The target is the glycine cleavage system H protein of Rhodospirillum rubrum, a small carrier that shuttles reaction intermediates between enzymes. Its site spans a short helical stretch and neighbouring strands and loops, and the binder is a nanobody.

Target sequence: MSKLYFTEDHEWVSVDDDGIGTIGITDYAQKQLGDVVFVELPEIGREIERGGDAAVVESVKAASEVYSPVSGEVVEANDSLPEAPGQVNTDALGDGWFFKVRLSEPAELDELMDQEAYDAFVGELD

Starting nanobody: DVQLVESGGGLVQPGGSLRLSCAASESIVSRYSMAWYRQGPGEQRELVAVILRNGRLRYADSVKGRFTISRDNAKNMVYLLMSNLRPEDTAVYYCNRNVYGPWGQGTQVTVSS

This is the structural model for those sequences.
């Protein structure tokens, strides 16, 4: 598993050696949402800017945007999520991934939190 | 920071109507999905209605046909038009773009004869 980077909006991204970032929501986010019942994924080929809305996640008690941690082009979307949205709850950092982006600005990763910074951030929320 | 202020609540008789308003910063209502939530006495906060960024609408089953969510992007406002109100609609109503908080004070709706 490659190094994870995090946003204050509770997204994660893992970037492979080819500059492809896999993006999802954190375990904290899926716990706050509760049982996920709907996911809307971005279209393949869409250009996304860092911080832009990319997907939608809905649960029995909430709805939220999923923002992209990085800029780039969407190259893959997790086609299993619309049919089995509960994967977000059961494996948020694994099979619950949402989409993949070919990074256009790799330096943006320097502005994201690493695991230790994210754990500290979450620890201060309540 | 996103700031959202709910208003328009009050005391209304069963069968009555109210329109709730949510004032937001300019960059929020046009850029994000927006939702209304409510929390009744001793209950968990529940989703009431969603307006997705693409304009699609979703409603809790308990309010379908009676409530209408809408927004005015130019004014950065979200609305909830509530019709044919029932005592079980009594709650504090909140608007938000996500579930993570922070939550505002909300606006109290009380339906009582």
């Amino acid at each position: 598993m490659s190094k994870l980077y995090f946003t204050e909006d509770h997204e994660w991204v893992s970037v492979d050696d080819d500059g492809i970032g896999t993006i999802g929501i954190t375990d904290y986010a899926q716990k706050q949402l509760g049982d996920v019942v709907f996911v809307e994924l971005p279209e393949i080929g869409r250009e996304i800017e860092r911080g832009g809305d990319a997907a939608v996640v809905e649960s029995v008690k909430a709805a939220s945007e999923v923002y992209s941690p990085v800029s780039g082009e969407v190259v893959e979307a997790n086609d299993s999520l619309p049919e089995a949205p509960g994967q977000v709850n059961t494996d948020a950092l694994g099979d619950g991934w949402f989409f993949k982006v070919r990074l256009s600005e790799p330096a943006e990763l320097d502005e994201l939190m690493d695991q230790e910074a994210y754990d500290a951030f979450v620890g201060e929320l309540d | 920071d996103v700031q959202l202020v709910e208003s328009g609540g009050g005391l209304v008789q069963p069968g009555g109507s109210l329109r709730l308003s949510c004032a937001a910063s300019e960059s929020i209502v046009s850029r994000y999905s927006m939702a209304w939530y409510r929390q009744g006495p001793g209950e968990q906060r529940e989703l009431v209605a969603v307006i997705l960024r693409n304009g699609r609408l979703r409603y809790a089953d308990s309010v379908k046909g009676r409530f209408t969510i809408s927004r005015d992007n130019a004014k950065n406002m979200v609305y909830l038009l509530m019709s044919n109100l029932r005592p079980e609609d009594t709650a504090v109503y909140y608007c938000n773009r996500n579930v993570y908080g922070p939550w505002g004070q909300g606006t109290q709706v009380t339906v009582s004869s």

Residues are numbered sequentially along each chain, not by an antibody scheme. All structures and binding changes here come from a model's predictions, and none is measured.

The first step is L52→Q, and with it the binder is predicted to bind less tightly. The binder's L52, in CDR2, only grazes target V56, yet the model cannot confidently place the variant. So faint a contact does not explain the loss, though the longer, polar glutamine may fit poorly here.

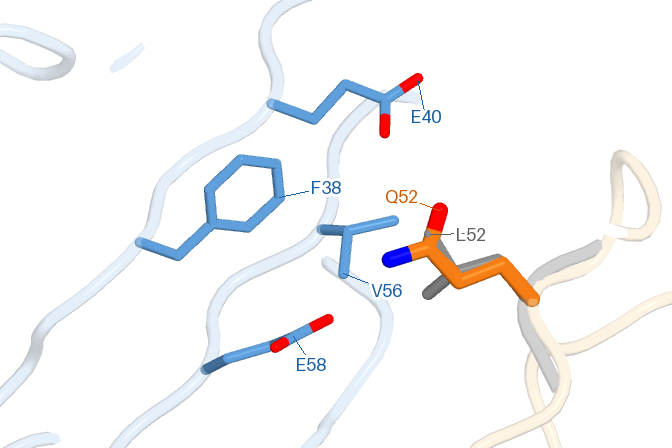
L52→Q is overlaid on the earlier pose near target F38, E40, V56 and E58, with the old side chain gray, the new one orange and target residues blue. Each close-up shows one of several predicted models, with close polar atoms joined by dashes; a bond that most other predictions lack is treated as absent in the text.

If we instead introduce R58→Q, the model predicts looser binding. This CDR2 arginine lies against target F38 and forms a salt bridge with target E58. Glutamine is shorter and neutral, so it cannot supply the charge pairing, which may be why no reliable pose emerges.

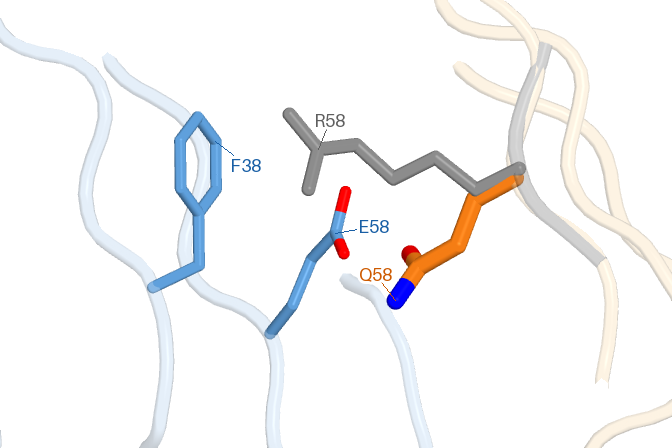
R58→Q is overlaid on the earlier pose beside target F38 and E58.

From what the model says, Y100→N likely diminishes binding. The CDR3 tyrosine rests on target H10, A29 and Q32, whereas the variant's position is uncertain. A small amide probably cannot cover the surface that a broad ring does.

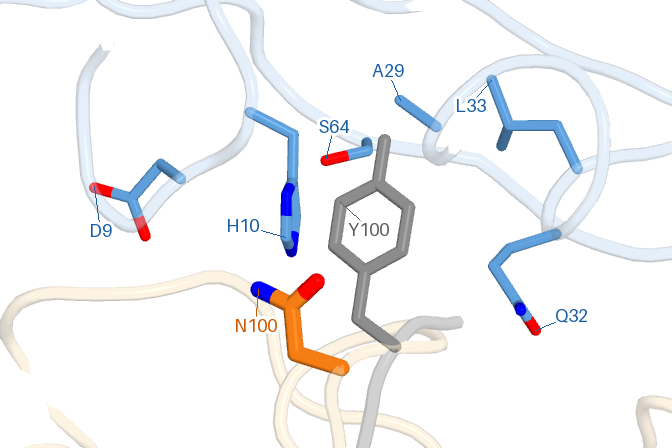
Y100→N is shown with target H10, A29, Q32 and nearby residues.

Predicted engagement of the target wanes with Y32→M/S33→N/N54→Y/Y100→S. In CDR1, the binder's Y32 touches target Y67 and its S33 hydrogen-bonds to target E65, while N54 in CDR2 has no stable partner. The variant has no dependable pose. Losing the ring at position 100 again is a plausible cause, but the four swaps cannot be separated.

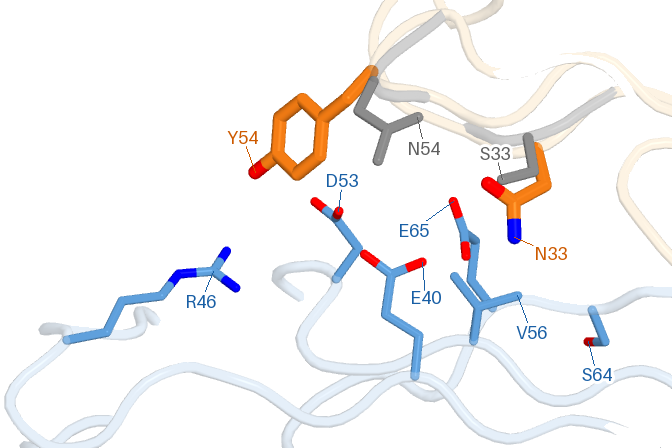
S33→N and N54→Y are overlaid on the earlier pose near target E40, D53, V56 and E65.

With S33→N/L52→S/V99→I/Y100→F, the binder is predicted to bind more tightly, and this becomes the best design so far. The binder's N33 lies against target V56, hydrogen-bonds to target E58 and makes a backbone hydrogen bond with target E65. Its S52 has no steady contact. In CDR3, I99 keeps valine's packing on target L33 and A62, gives up target Q32 and adds a backbone hydrogen bond to target S64. F100 retains all three of tyrosine's partners, suggesting that the ring matters more than the hydroxyl.

The surroundings shift too. The binder's R53 now pairs with target E40 and its R58 bonds to the backbone of target S59. Its Y32 moves from target Y67 to D53, and its R97 lets go of target D9. No single swap can claim the gain.

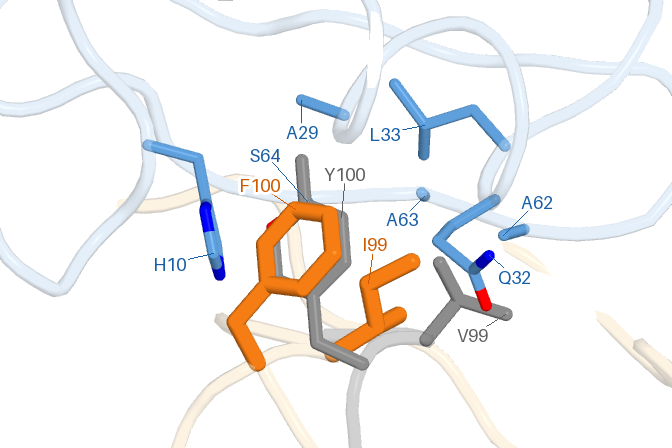
Y100→F and V99→I are shown with target H10, A29, Q32, L33, A62 and S64.

If we add Y32→R/A35→L/R53→I/I99→V to this design, predicted binding becomes far looser. The swaps remove a binder ring lying on target D53 and E65, enlarge an alanine that skims target A63, take away the charge paired with target E40 and shorten the side chain on target L33 and A62. Any of these could contribute, and the model finds no convincing pose.

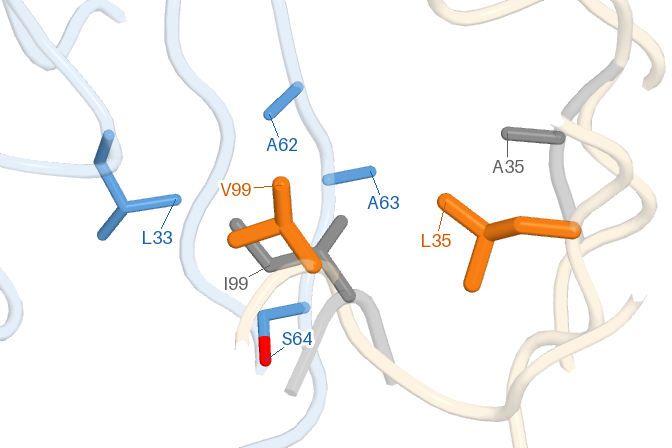
I99→V and A35→L are shown with target L33, A62, A63 and S64.

The single swap R56→L likely diminishes binding greatly, according to the model. The binder's R56, in CDR2, forms a salt bridge with target E58, as its R58 does. Leucine offers that carboxylate no partner, and the pose becomes uncertain. One arginine apparently does not suffice here.

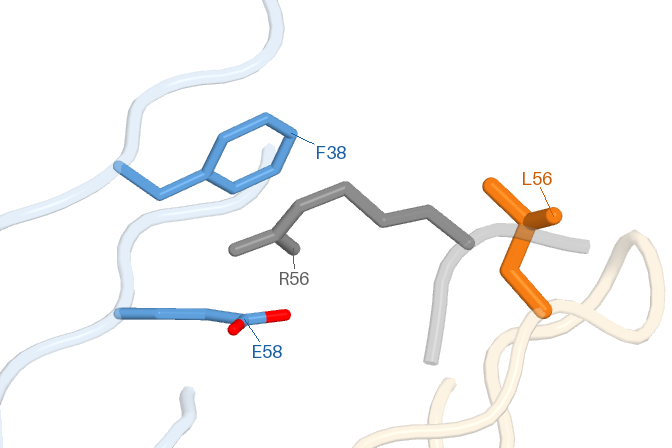
R56→L is shown beside target F38 and E58.

Predicted engagement falls sharply with R58→F/I99→V. Phenylalanine cannot reproduce arginine's salt bridge to target E58 or its side-chain hydrogen bonding, and valine offers less bulk to target L33 and A62. The model cannot settle on a pose. Lost charge would agree with the R58→Q result, although the valine may share the blame.

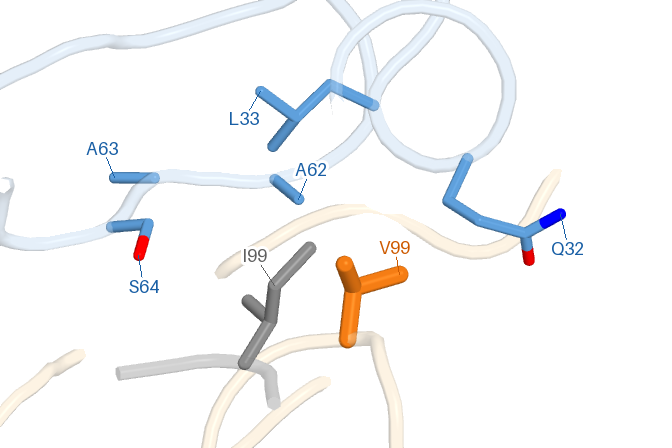
I99→V is shown with target Q32, L33, A62, A63 and S64.

With N54→S, the binder is expected to bind more tightly, and the swap is carried forward. Asparagine has no lasting contact, while serine just reaches target E40. Meanwhile the binder's N33 loses its hydrogen bond to target E58. These contacts hardly explain the gain, though a smaller residue may let CDR2 sit more comfortably.

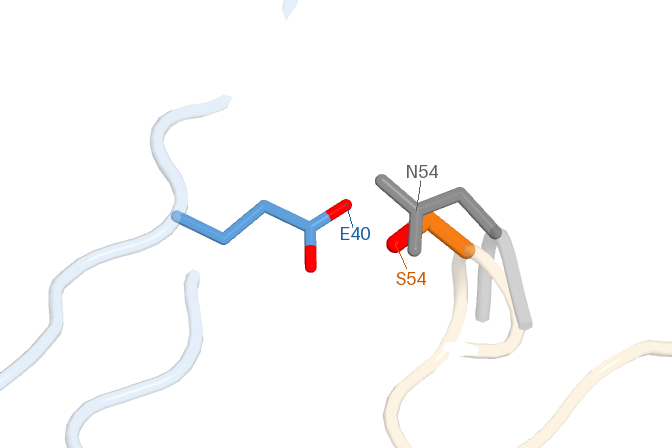
N54→S is shown beside target E40.

If we next introduce V50→N/S54→R/R56→N/R97→Y, the model predicts much looser binding. In the best design so far, the binder's V50 packs against target A63, and its R56 meets target F38 and E58. Its R97, in CDR3, bridges target D53 and E65. The variant, which cannot be placed reliably, removes both arginines and puts a bulky one at position 54. That new charge apparently does not compensate, but individual effects remain unknown.

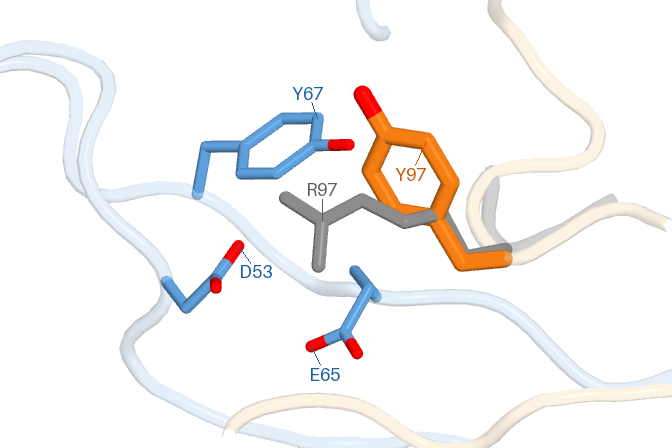
R97→Y is overlaid on the earlier pose near target D53, E65 and Y67.

From what the model says, N98→L likely weakens binding severely. This CDR3 asparagine hydrogen-bonds to target D9 and S64 and leans on target Y67. Leucine is similar in size but has no side-chain donor or acceptor, so the loss of a clear pose suggests that the polar bonds matter.

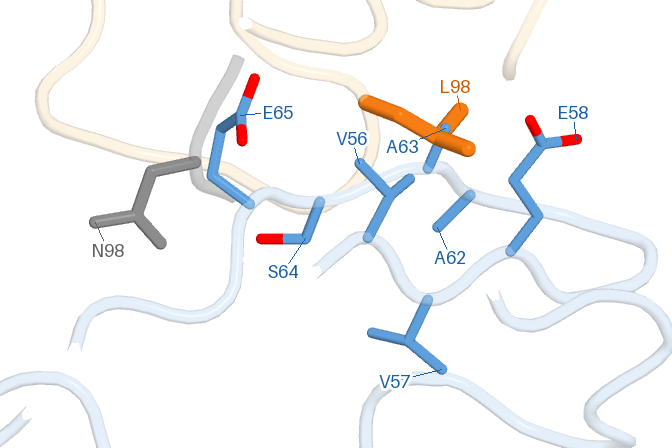
N98→L is overlaid on the earlier pose near target A62, A63, S64 and E65.

Predicted engagement wanes steeply with N33→S/S54→N/R58→F/I99→L. Two swaps restore starting residues, a third again removes a salt bridge to target E58, and the last rebranches the side chain against target L33, A62 and S64. With no trustworthy pose and several possible causes, this step says little about leucine itself.

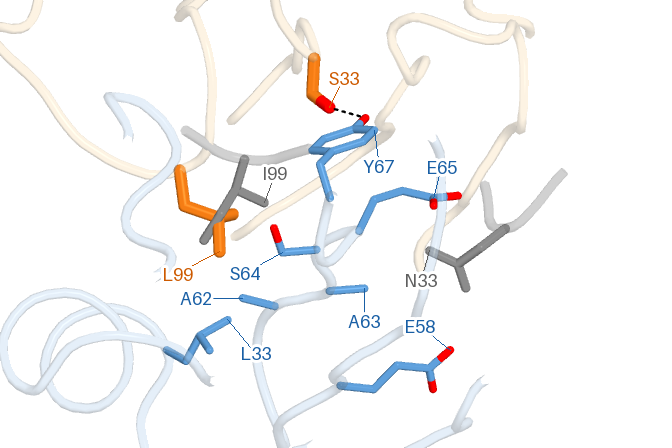
I99→L and N33→S are shown with target L33, E58, A62, S64 and E65.

With N33→Q, the binder is predicted to bind far less tightly. Asparagine sits on target V56, whereas glutamine, one methylene longer, lies on target A63 and E65. The binder's R97 loses its salt bridge to target D53, along with its backbone hydrogen bond and packing with target E65. New contacts from the binder's Y32 to target Y67 and its R53 to target D53 do not make up for this. The extra length seems to disturb a neighbour's network.

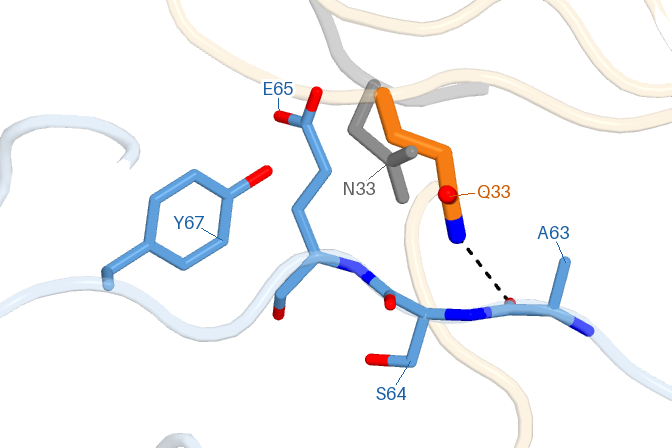
N33→Q is shown with target A63, S64, E65 and Y67, with the old binder laid onto the new pose.

If we introduce R31→Y/Y32→E, the model predicts tighter binding, and both swaps are kept. Neither CDR1 position has a steady target contact just before or after the change. The gains appear in CDR2, where the binder's S52 and the backbone of its R53 now hydrogen-bond to target E40. The effect is presumably indirect and cannot be assigned to either swap.

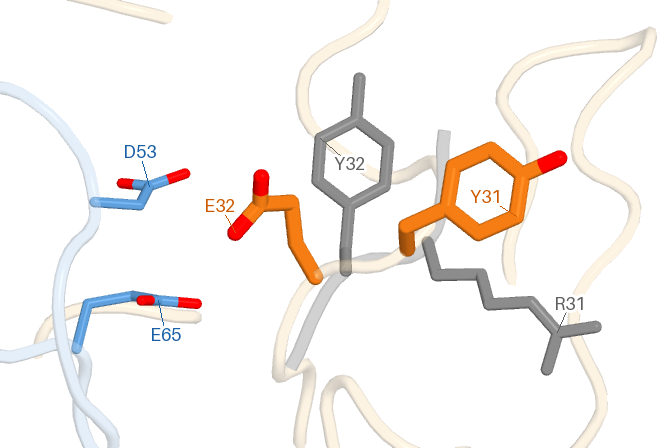
Y32→E and R31→Y are shown with target D53 and E65.

The model indicates that R53→K/R97→S likely diminishes binding greatly. The binder's R53 pairs with target E65, despite lying near the like-charged target R46. Its R97 bridges target D53 and E65 and hydrogen-bonds to target Y67. Lysine keeps the charge, but serine has neither charge nor reach, making position 97 the likelier, though unproven, reason that the pose becomes unreliable.

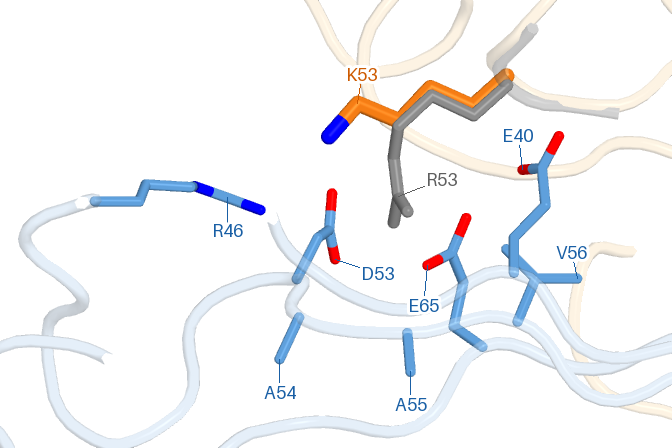
R53→K is overlaid on the earlier pose near target E40, R46, D53 and E65.

Predicted engagement drops sharply with F100→R. Phenylalanine covers target H10, A29 and Q32, and with arginine the model cannot place the binder confidently. Positive charge is useful elsewhere, but this patch appears to prefer a flat ring.

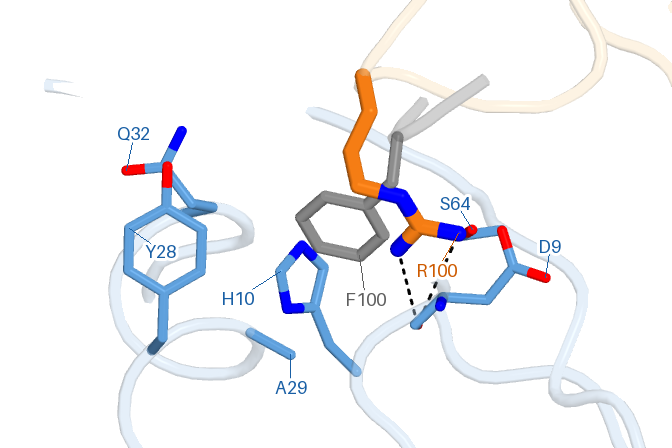
F100→R is shown with target D9, H10, A29 and Q32.

The best design overall carries R31→Y/Y32→E/S33→N/L52→S/N54→S/V99→I/Y100→F. It is predicted to bind far better than the start, with moderate confidence in its modelled interface.

Final nanobody: DVQLVESGGGLVQPGGSLRLSCAASESIVSYENMAWYRQGPGEQRELVAVISRSGRLRYADSVKGRFTISRDNAKNMVYLLMSNLRPEDTAVYYCNRNIFGPWGQGTQVTVSS

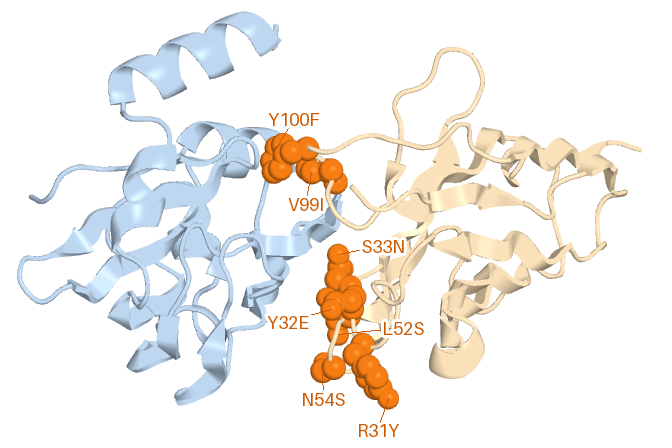
The final complex has the target in pale blue, the binder in pale orange and side chains that differ from the start as orange spheres.

The predictions favor a binder that meets this target's acidic residues with well-placed arginines: binder positions 56 and 58 against target E58, position 97 against target D53 and E65, and position 53 against target E65. Single swaps support the first two, while the others are tested only in combination. Small serines at binder positions 52 and 54 suit target E40, and both hydrogen-bond to it in the final model.

In CDR3, the model favors a polar asparagine at 98 for target D9 and S64, a branched hydrophobic residue such as isoleucine at 99 for target L33 and A62, and an aromatic ring at 100 for target H10, A29 and Q32. The binder's framework residues Y37, L47 and nearby CDR2 residue V50 cover target K61 to A63, though none is tested alone. The predictions argue against neutralizing the arginines, making binder position 98 hydrophobic, removing the ring at 100, or placing glutamine at binder position 33 or 52.